Interviewer: The target is a DUF1488 domain-containing protein from Shewanellaceae, and the site is a mostly helical surface mixing charged and hydrophobic side chains.

Its sequence is: MYSFGVVMNQSIIFIDDIEWAEQEQAVTLKAQLQGMLIPCKITLSKLNEIYQLSITTEKEALELAEHKRFDLENIFEELIEKEAMDEQGVVLFS

The starting nanobody is: EVQLVESGGGLVQPGGSLRLSCAASRFRFGLYNMYWVRQAPGKGLEWVSEIAAFNDETKYPDSVKGRFTISRDNAKNTLYLQMNSLRPEDTAVYYCAAIFFAQKPPPDDLGFDYRGQGTLVTVSS

Folding the sequences together gives this model.
Amino acid sequence: MYSFGVVMNQSIIFIDDIEWAEQEQAVTLKAQLQGMLIPCKITLSKLNEIYQLSITTEKEALELAEHKRFDLENIFEELIEKEAMDEQGVVLFS
Amino acid sequence: EVQLVESGGGLVQPGGSLRLSCAASRFRFGLYNMYWVRQAPGKGLEWVSEIAAFNDETKYPDSVKGRFTISRDNAKNTLYLQMNSLRPEDTAVYYCAAIFFAQKPPPDDLGFDYRGQGTLVTVSS
């Protein structure tokens, strides 16, 4: 339904604090789109790739994600618009 | 709808310079690796330059290295190509192209997410 020509029809809102997902070794943001919750995860490995860093710990990853929150939100908005959710409604960027 | 609009082409003598611009709209420009590609008369598409999203790392083939400089201004959603020391073999239609930063560069134009309509550069002696 939504295209750039009708830019104000839907919005994605990021809620709650950024969390760590130990199993995926990923930072998790929570997006909300018209009441639907979409977990958005980015792995430590991908963060290192994007920002050309060599961080290794959960603490470093969370600190980076807080600092880069708006960048990450923009990335996940793009992925959601490209329908990159898996069968469980989760976006994993790895 | 996404638009990439190239401008700045024209006729120039060998040894001259031109600056191409590509105005982007209706997509998240900063998330895209950006490219200049060209097509000379009767030839296939040739990659000319690349600038990465986020870190602005640039790449050039040997044919243009040292003469061409790609740059981007994410605040203005604009891509640039500064072309110096132009040669007759640089004559081509130049296209601006984009691919989402997490995708691999395409071998041909089939893998770009977006491509403009092109601007003609003629280098004549």

How do they meet?

Designer: The structures and every gain or loss in binding are computed, with no measurement to confirm them. Numbering runs sequentially along each chain, without an antibody scheme. In the binder's CDR1 loop, Arg28, Leu31 and Tyr32 gather around target Glu78. Phe54 in CDR2, with Phe100, Phe101 and Ala102 in CDR3, covers the target's hydrophobic Ile50, Ile75, Leu79 and Phe93. This nanobody is our first reference, the best design so far, on which swaps are made.

Interviewer: What do Arg28Leu and Phe100Tyr do?

Designer: The design scores far below the reference. Arg28 forms salt bridges with target Glu77, Glu78 and Glu81, which leucine cannot do. Tyrosine adds a hydroxyl to a ring lying against target Glu78, Leu79 and Lys82. No reliable pose emerges, so the new contacts are unknown.

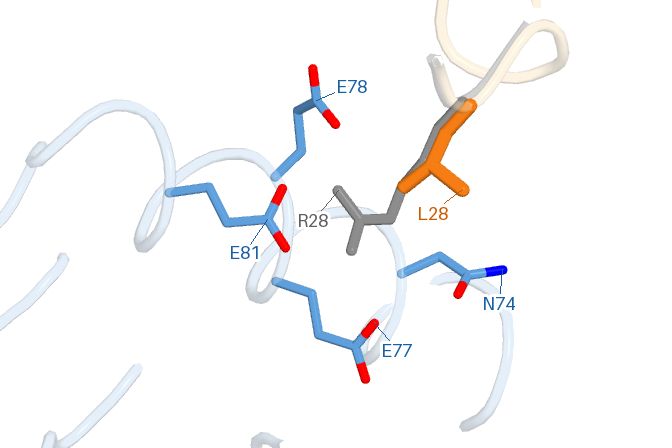
Arg28Leu overlaid on the earlier pose near target Glu77, Glu78 and Glu81, with the old side chain gray, the new orange and target residues blue. Dashes in these pictures mark polar contacts in a single prediction; the description keeps to bonds found in a majority of the models.

Interviewer: And Tyr32Arg with Phe100Lys?

Designer: It underperforms badly in silico. Tyr32 hydrogen-bonds to target Glu78, and Phe100 rests against the same residue. Positive charges might seem suitable there, but the binder finds no convincing placement, suggesting that charge cannot replace these rings together.

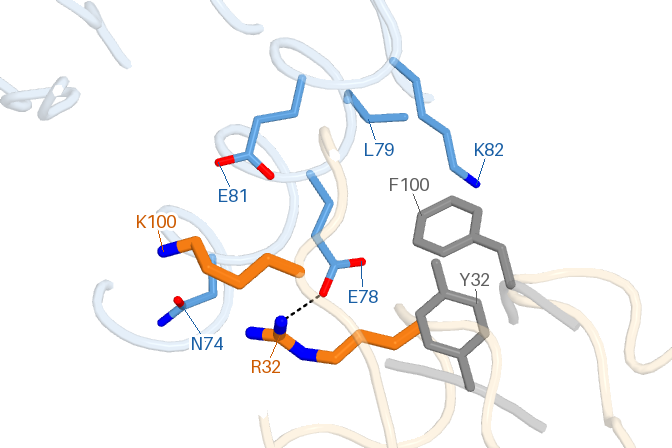
Tyr32Arg and Phe100Lys beside target Glu78, Leu79 and Lys82.

Interviewer: What about Arg26Tyr and Tyr32Leu, both in CDR1?

Designer: They come out far behind in the prediction, with no dependable pose. Arg26 has no lasting target contact, so I suspect the loss of Tyr32's hydrogen bond, though neither swap is tested alone.

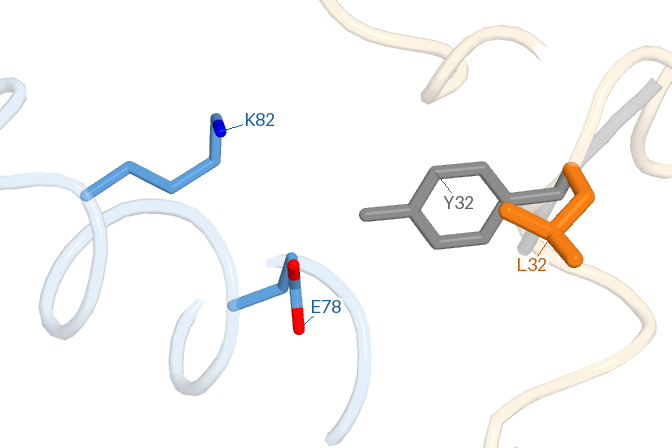
Tyr32Leu near target Glu78 and Lys82.

Interviewer: Suppose we take Arg28His and Asn55His?

Designer: That design is much less likely to bind, by the model. Asn55 in CDR2 only grazes target Gln52. The new geometry is uncertain, but histidine, shorter and mostly neutral, probably cannot maintain Arg28's salt bridges.

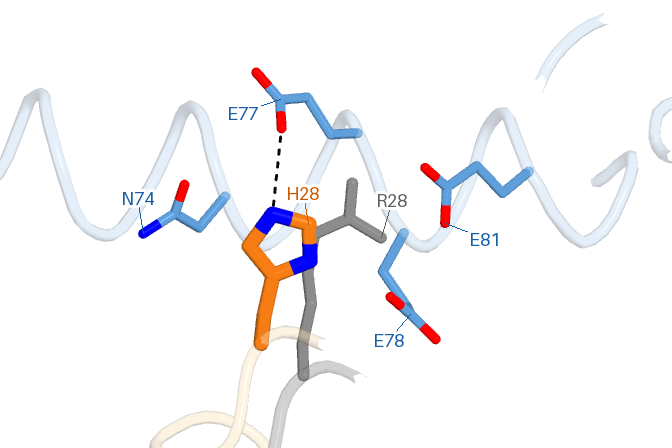
Arg28His with target Glu77, Glu78 and Glu81.

Interviewer: How does Tyr32Arg fare alongside Phe54Leu?

Designer: It scores far below the reference and has no clear pose. Besides losing the tyrosine at target Glu78, it gives up the ring covering target Ile50 and Ile75. Leucine is hydrophobic too, but may fill that space poorly.

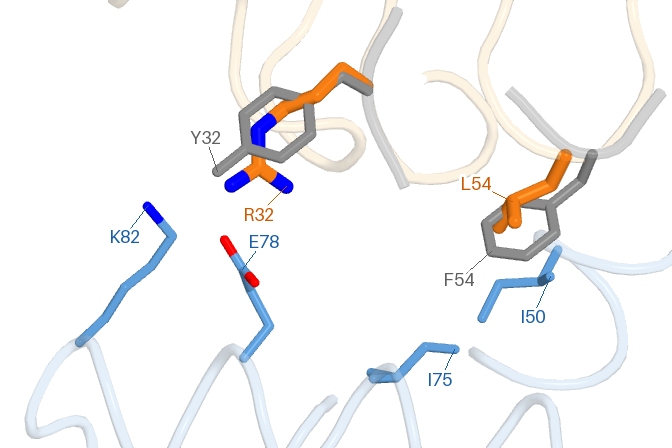
Phe54Leu and Tyr32Arg overlaid on the earlier pose, with target Ile50, Ile75 and Glu78.

Interviewer: And Phe54Leu with Arg28Tyr?

Designer: This pair is predicted to diminish binding sharply. Neutral tyrosine cannot form salt bridges with the target's glutamates, and Phe54's ring is again missing. Without a trustworthy structure, I cannot divide the blame.

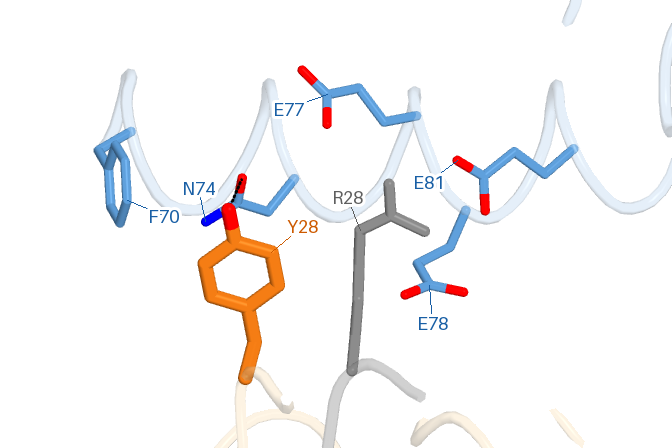
Arg28Tyr near target Phe70, Glu77, Glu78 and Glu81.

Interviewer: What happens with Leu31Arg and Phe101Tyr?

Designer: The design falls far behind in the prediction. In the reference, Leu31 lies against target Asn74, Ile75 and Glu78, and Phe101 against target Ile50, Ile75 and Phe93. Burying polar groups there may be costly, although the new contacts are unresolved.

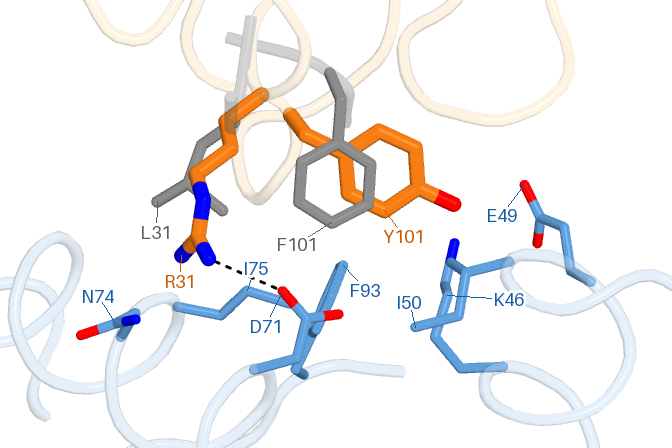
Phe101Tyr and Leu31Arg among target Ile50, Asn74, Ile75 and Phe93.

Interviewer: What of Asp109Thr and Gly111Glu in CDR3?

Designer: They score about level with the reference and are not kept. Neither position holds a target contact before or after, which probably explains the indifference.

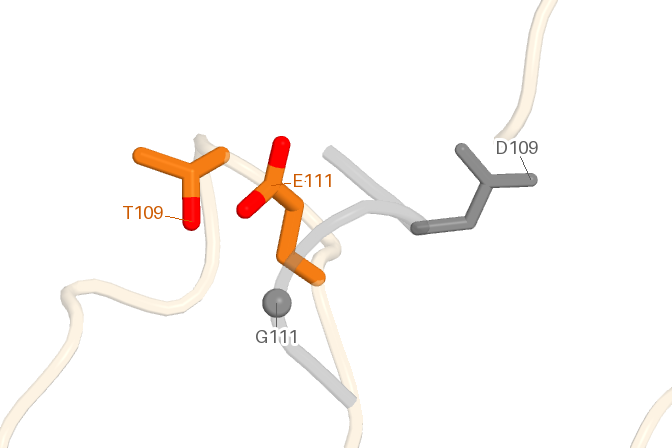
Asp109Thr and Gly111Glu, with the old binder overlaid on the new pose and no target residue close enough to draw.

Interviewer: And Ala102Met with Tyr114Gln?

Designer: That design underperforms heavily in silico, and its placement is unclear. Methionine may be too large where Ala102 meets target Phe93. Tyr114, at the end of CDR3, does not steadily engage the target, but might support the loop.

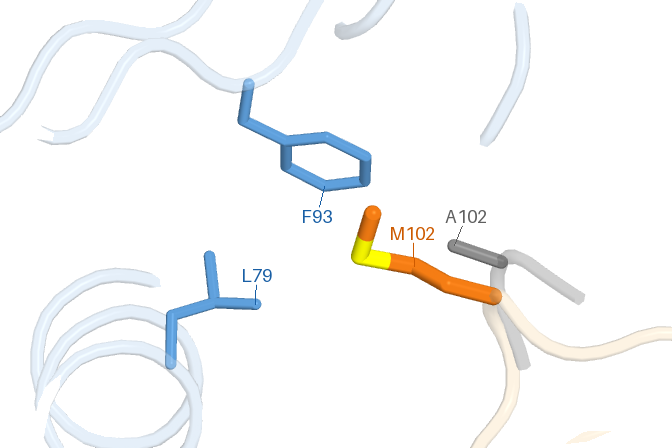
Ala102Met beside target Leu79 and Phe93.

Interviewer: How about Glu57Ile and Phe101Val?

Designer: This design outperforms the reference in silico. In CDR2, Glu57 only brushes target Gln52, whereas isoleucine settles against it. Val101 keeps target Phe93 but lacks the ring's contacts with target Ile50 and Ile75, while binder Phe54 trades target Ile50 for Asp71. Removing a negative charge near an acidic target may help, though neither swap is isolated. Both enter the new reference.

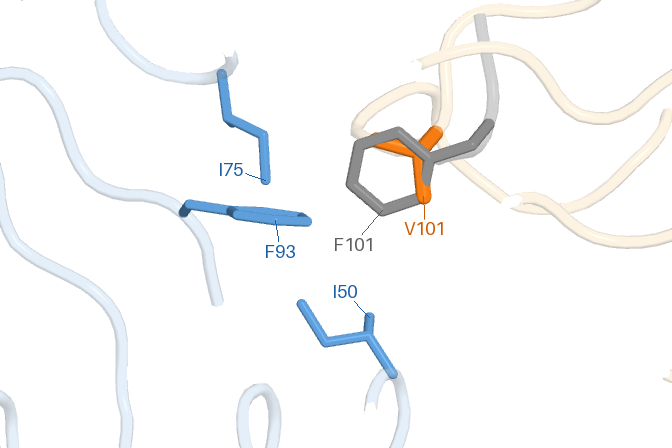
Phe101Val with target Ile50, Ile75 and Phe93.

Interviewer: From there, what do Leu31Lys and Phe100Lys do?

Designer: They make binding much less likely, by the model, and leave no credible pose. Both put charge where hydrophobic side chains meet the target helix around Ile75 and Leu79. Nearby glutamates apparently do not compensate.

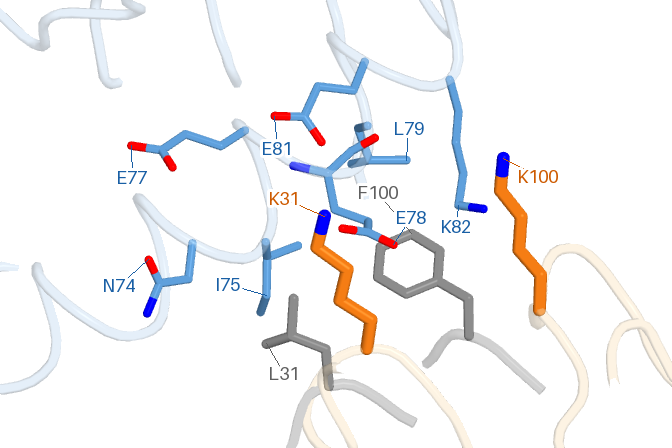
Leu31Lys and Phe100Lys overlaid on the earlier pose, with target Ile75, Glu78 and Leu79.

Interviewer: And Asn55Thr with Lys104Pro?

Designer: The pair comes out ahead in the prediction. In the current reference, Asn55 touches target Gln52 and hydrogen-bonds to the backbone of target Glu49. Threonine instead leans on target Tyr51. Elsewhere, binder Tyr32 gains a hydrogen bond to target Lys82, Phe54 recovers target Ile50, and Phe100 reaches target Phe93. Position 104 has no lasting contact either way, though proline might stiffen CDR3. Either swap could be responsible, and both carry forward.

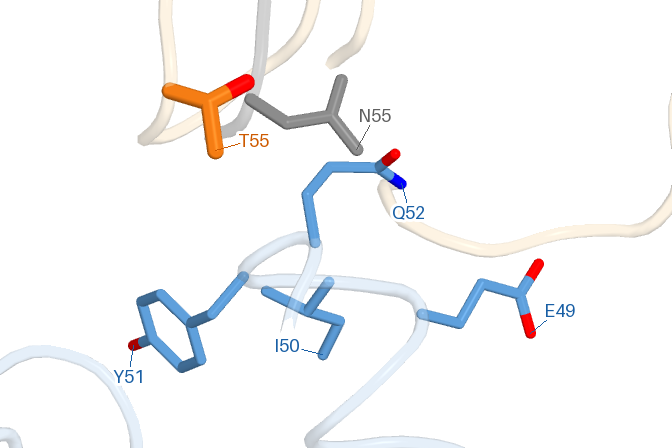
Asn55Thr near target Glu49, Tyr51 and Gln52.

Interviewer: What follows from Tyr32Trp and Phe54His?

Designer: A large predicted drop in binding, with no settled pose. Tryptophan lacks the hydroxyl that suits Tyr32 to target Glu78 and Lys82. Histidine is probably too polar or small to replace Phe54, which now spans target Ile50, Tyr51, Asp71 and Ile75.

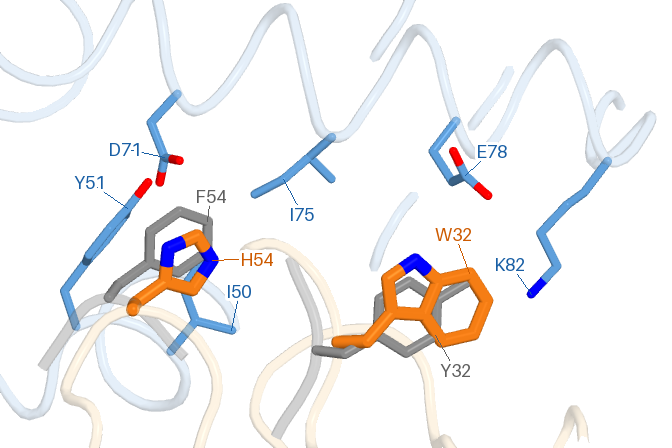
Phe54His and Tyr32Trp with target Ile50, Tyr51, Ile75, Glu78 and Lys82.

Interviewer: What about Tyr32Val and Ile57Ala?

Designer: They score far below the reference. Valine's side chain cannot hydrogen-bond, and alanine offers target Gln52 little surface. Either loss could matter, but there is no reliable complex to inspect.

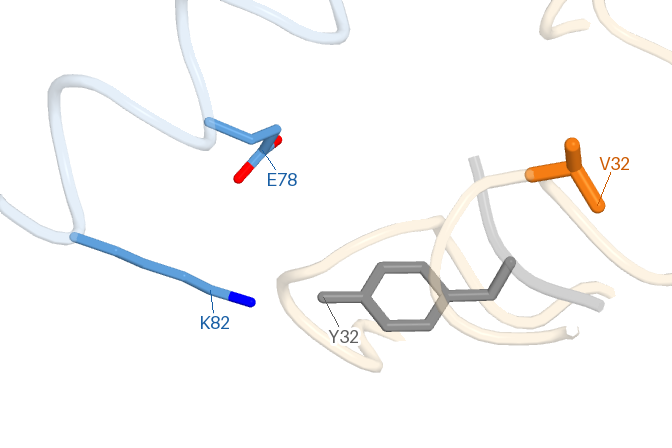
Tyr32Val beside target Glu78 and Lys82.

Interviewer: And Arg28Tyr with Phe54Met?

Designer: In silico, it underperforms by a wide margin, with an uncertain pose. The charge facing the target's glutamates disappears, and flexible methionine may be a poor substitute for a flat ring against the target's isoleucines.

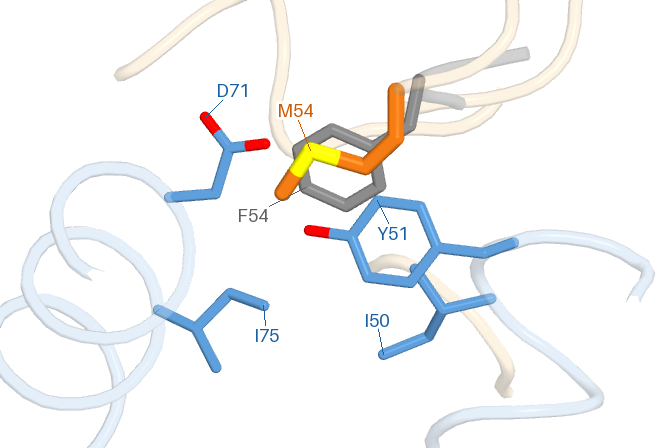
Phe54Met among target Ile50, Tyr51, Asp71 and Ile75.

Interviewer: How do Thr55Met and Val101Trp fare?

Designer: They land far behind in the prediction. In the reference, Thr55 meets target Tyr51, and Val101 now sits against target Ile50 and Ile75. Both replacements are larger, so crowding is plausible, though no firm pose shows it.

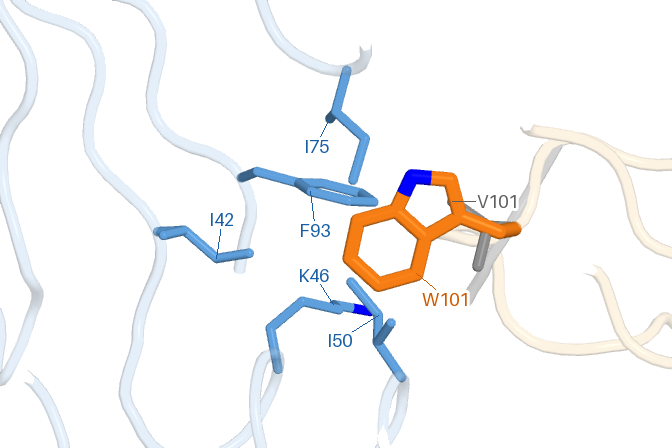
Val101Trp overlaid on the earlier pose, near target Lys46, Ile50, Ile75 and Phe93.

Interviewer: What about Leu31Arg with Val101Thr?

Designer: By the model, that design is far less likely to bind. Threonine resembles valine in shape but adds a hydroxyl, and arginine adds charge. Their contacts are undetermined, but both presumably bring polarity to target Ile75.

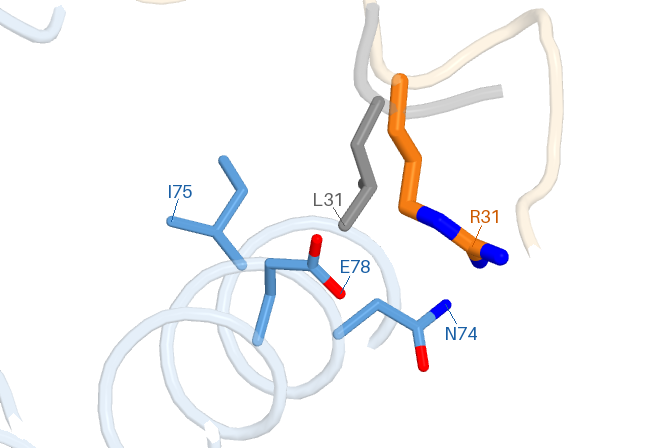
Leu31Arg overlaid on the earlier pose, beside target Asn74, Ile75 and Glu78.

Interviewer: And Ala52Leu with Ala102Gly?

Designer: They are predicted to boost binding, and both are kept. In CDR2, Ala52 has no stable contact, while leucine reaches target Gln52. Gly102 retains the backbone hydrogen bond to target Lys46 that Ala102 makes in the reference, but sheds its packing against target Lys46 and Ile50. Binder Arg28 loses packing with target Glu77 while keeping that salt bridge. The added leucine contact or a more flexible CDR3 may outweigh these losses.

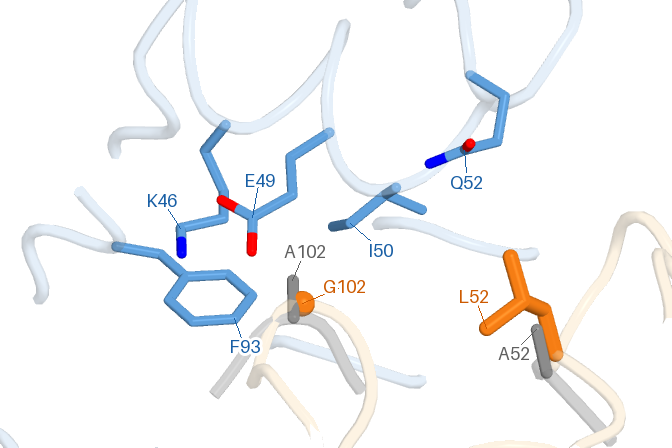
Ala102Gly and Ala52Leu with target Lys46, Ile50 and Gln52.

Interviewer: Which design is best overall?

Designer: That one, carrying Ala52Leu, Asn55Thr, Glu57Ile, Phe101Val, Ala102Gly and Lys104Pro. It scores far above the start, with a confidently predicted interface.

Its sequence is: EVQLVESGGGLVQPGGSLRLSCAASRFRFGLYNMYWVRQAPGKGLEWVSEILAFTDITKYPDSVKGRFTISRDNAKNTLYLQMNSLRPEDTAVYYCAAIFVGQPPPPDDLGFDYRGQGTLVTVSS

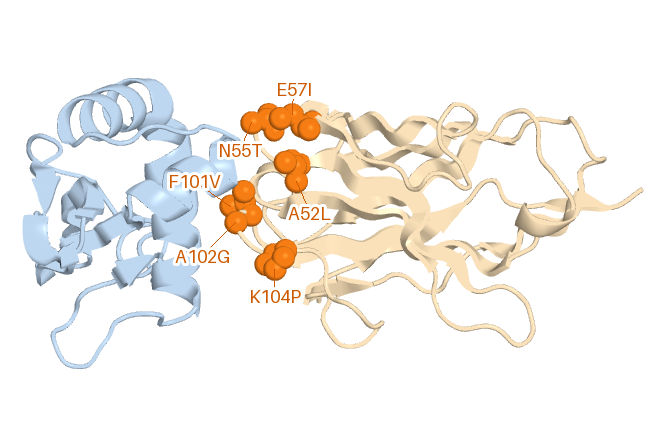
The final complex, target pale blue and binder pale orange, with side chains that differ from the start as orange spheres.

Interviewer: So what does this target want from a binder?

Designer: The predictions favor polar anchors beside a close hydrophobic fit. The anchors are binder Arg28, pairing with target Glu77, Glu78 and Glu81, and binder Tyr32, hydrogen-bonding to target Glu78 and Lys82. Binder Leu31, the rings of Phe54 and Phe100, and a compact Val101 surround target Ile75. Along the edge, binder Leu52 and Ile57 meet target Gln52, Thr55 meets target Tyr51, and the backbone of Gly102 bonds to target Lys46.

Because the swaps come in pairs, rules for single positions remain inferences. Still, the predictions argue against replacing binder Arg28, Tyr32 or Phe54, putting positive charge at 31 or 100, or placing polar or very bulky side chains at 101. At 102, they favor staying small.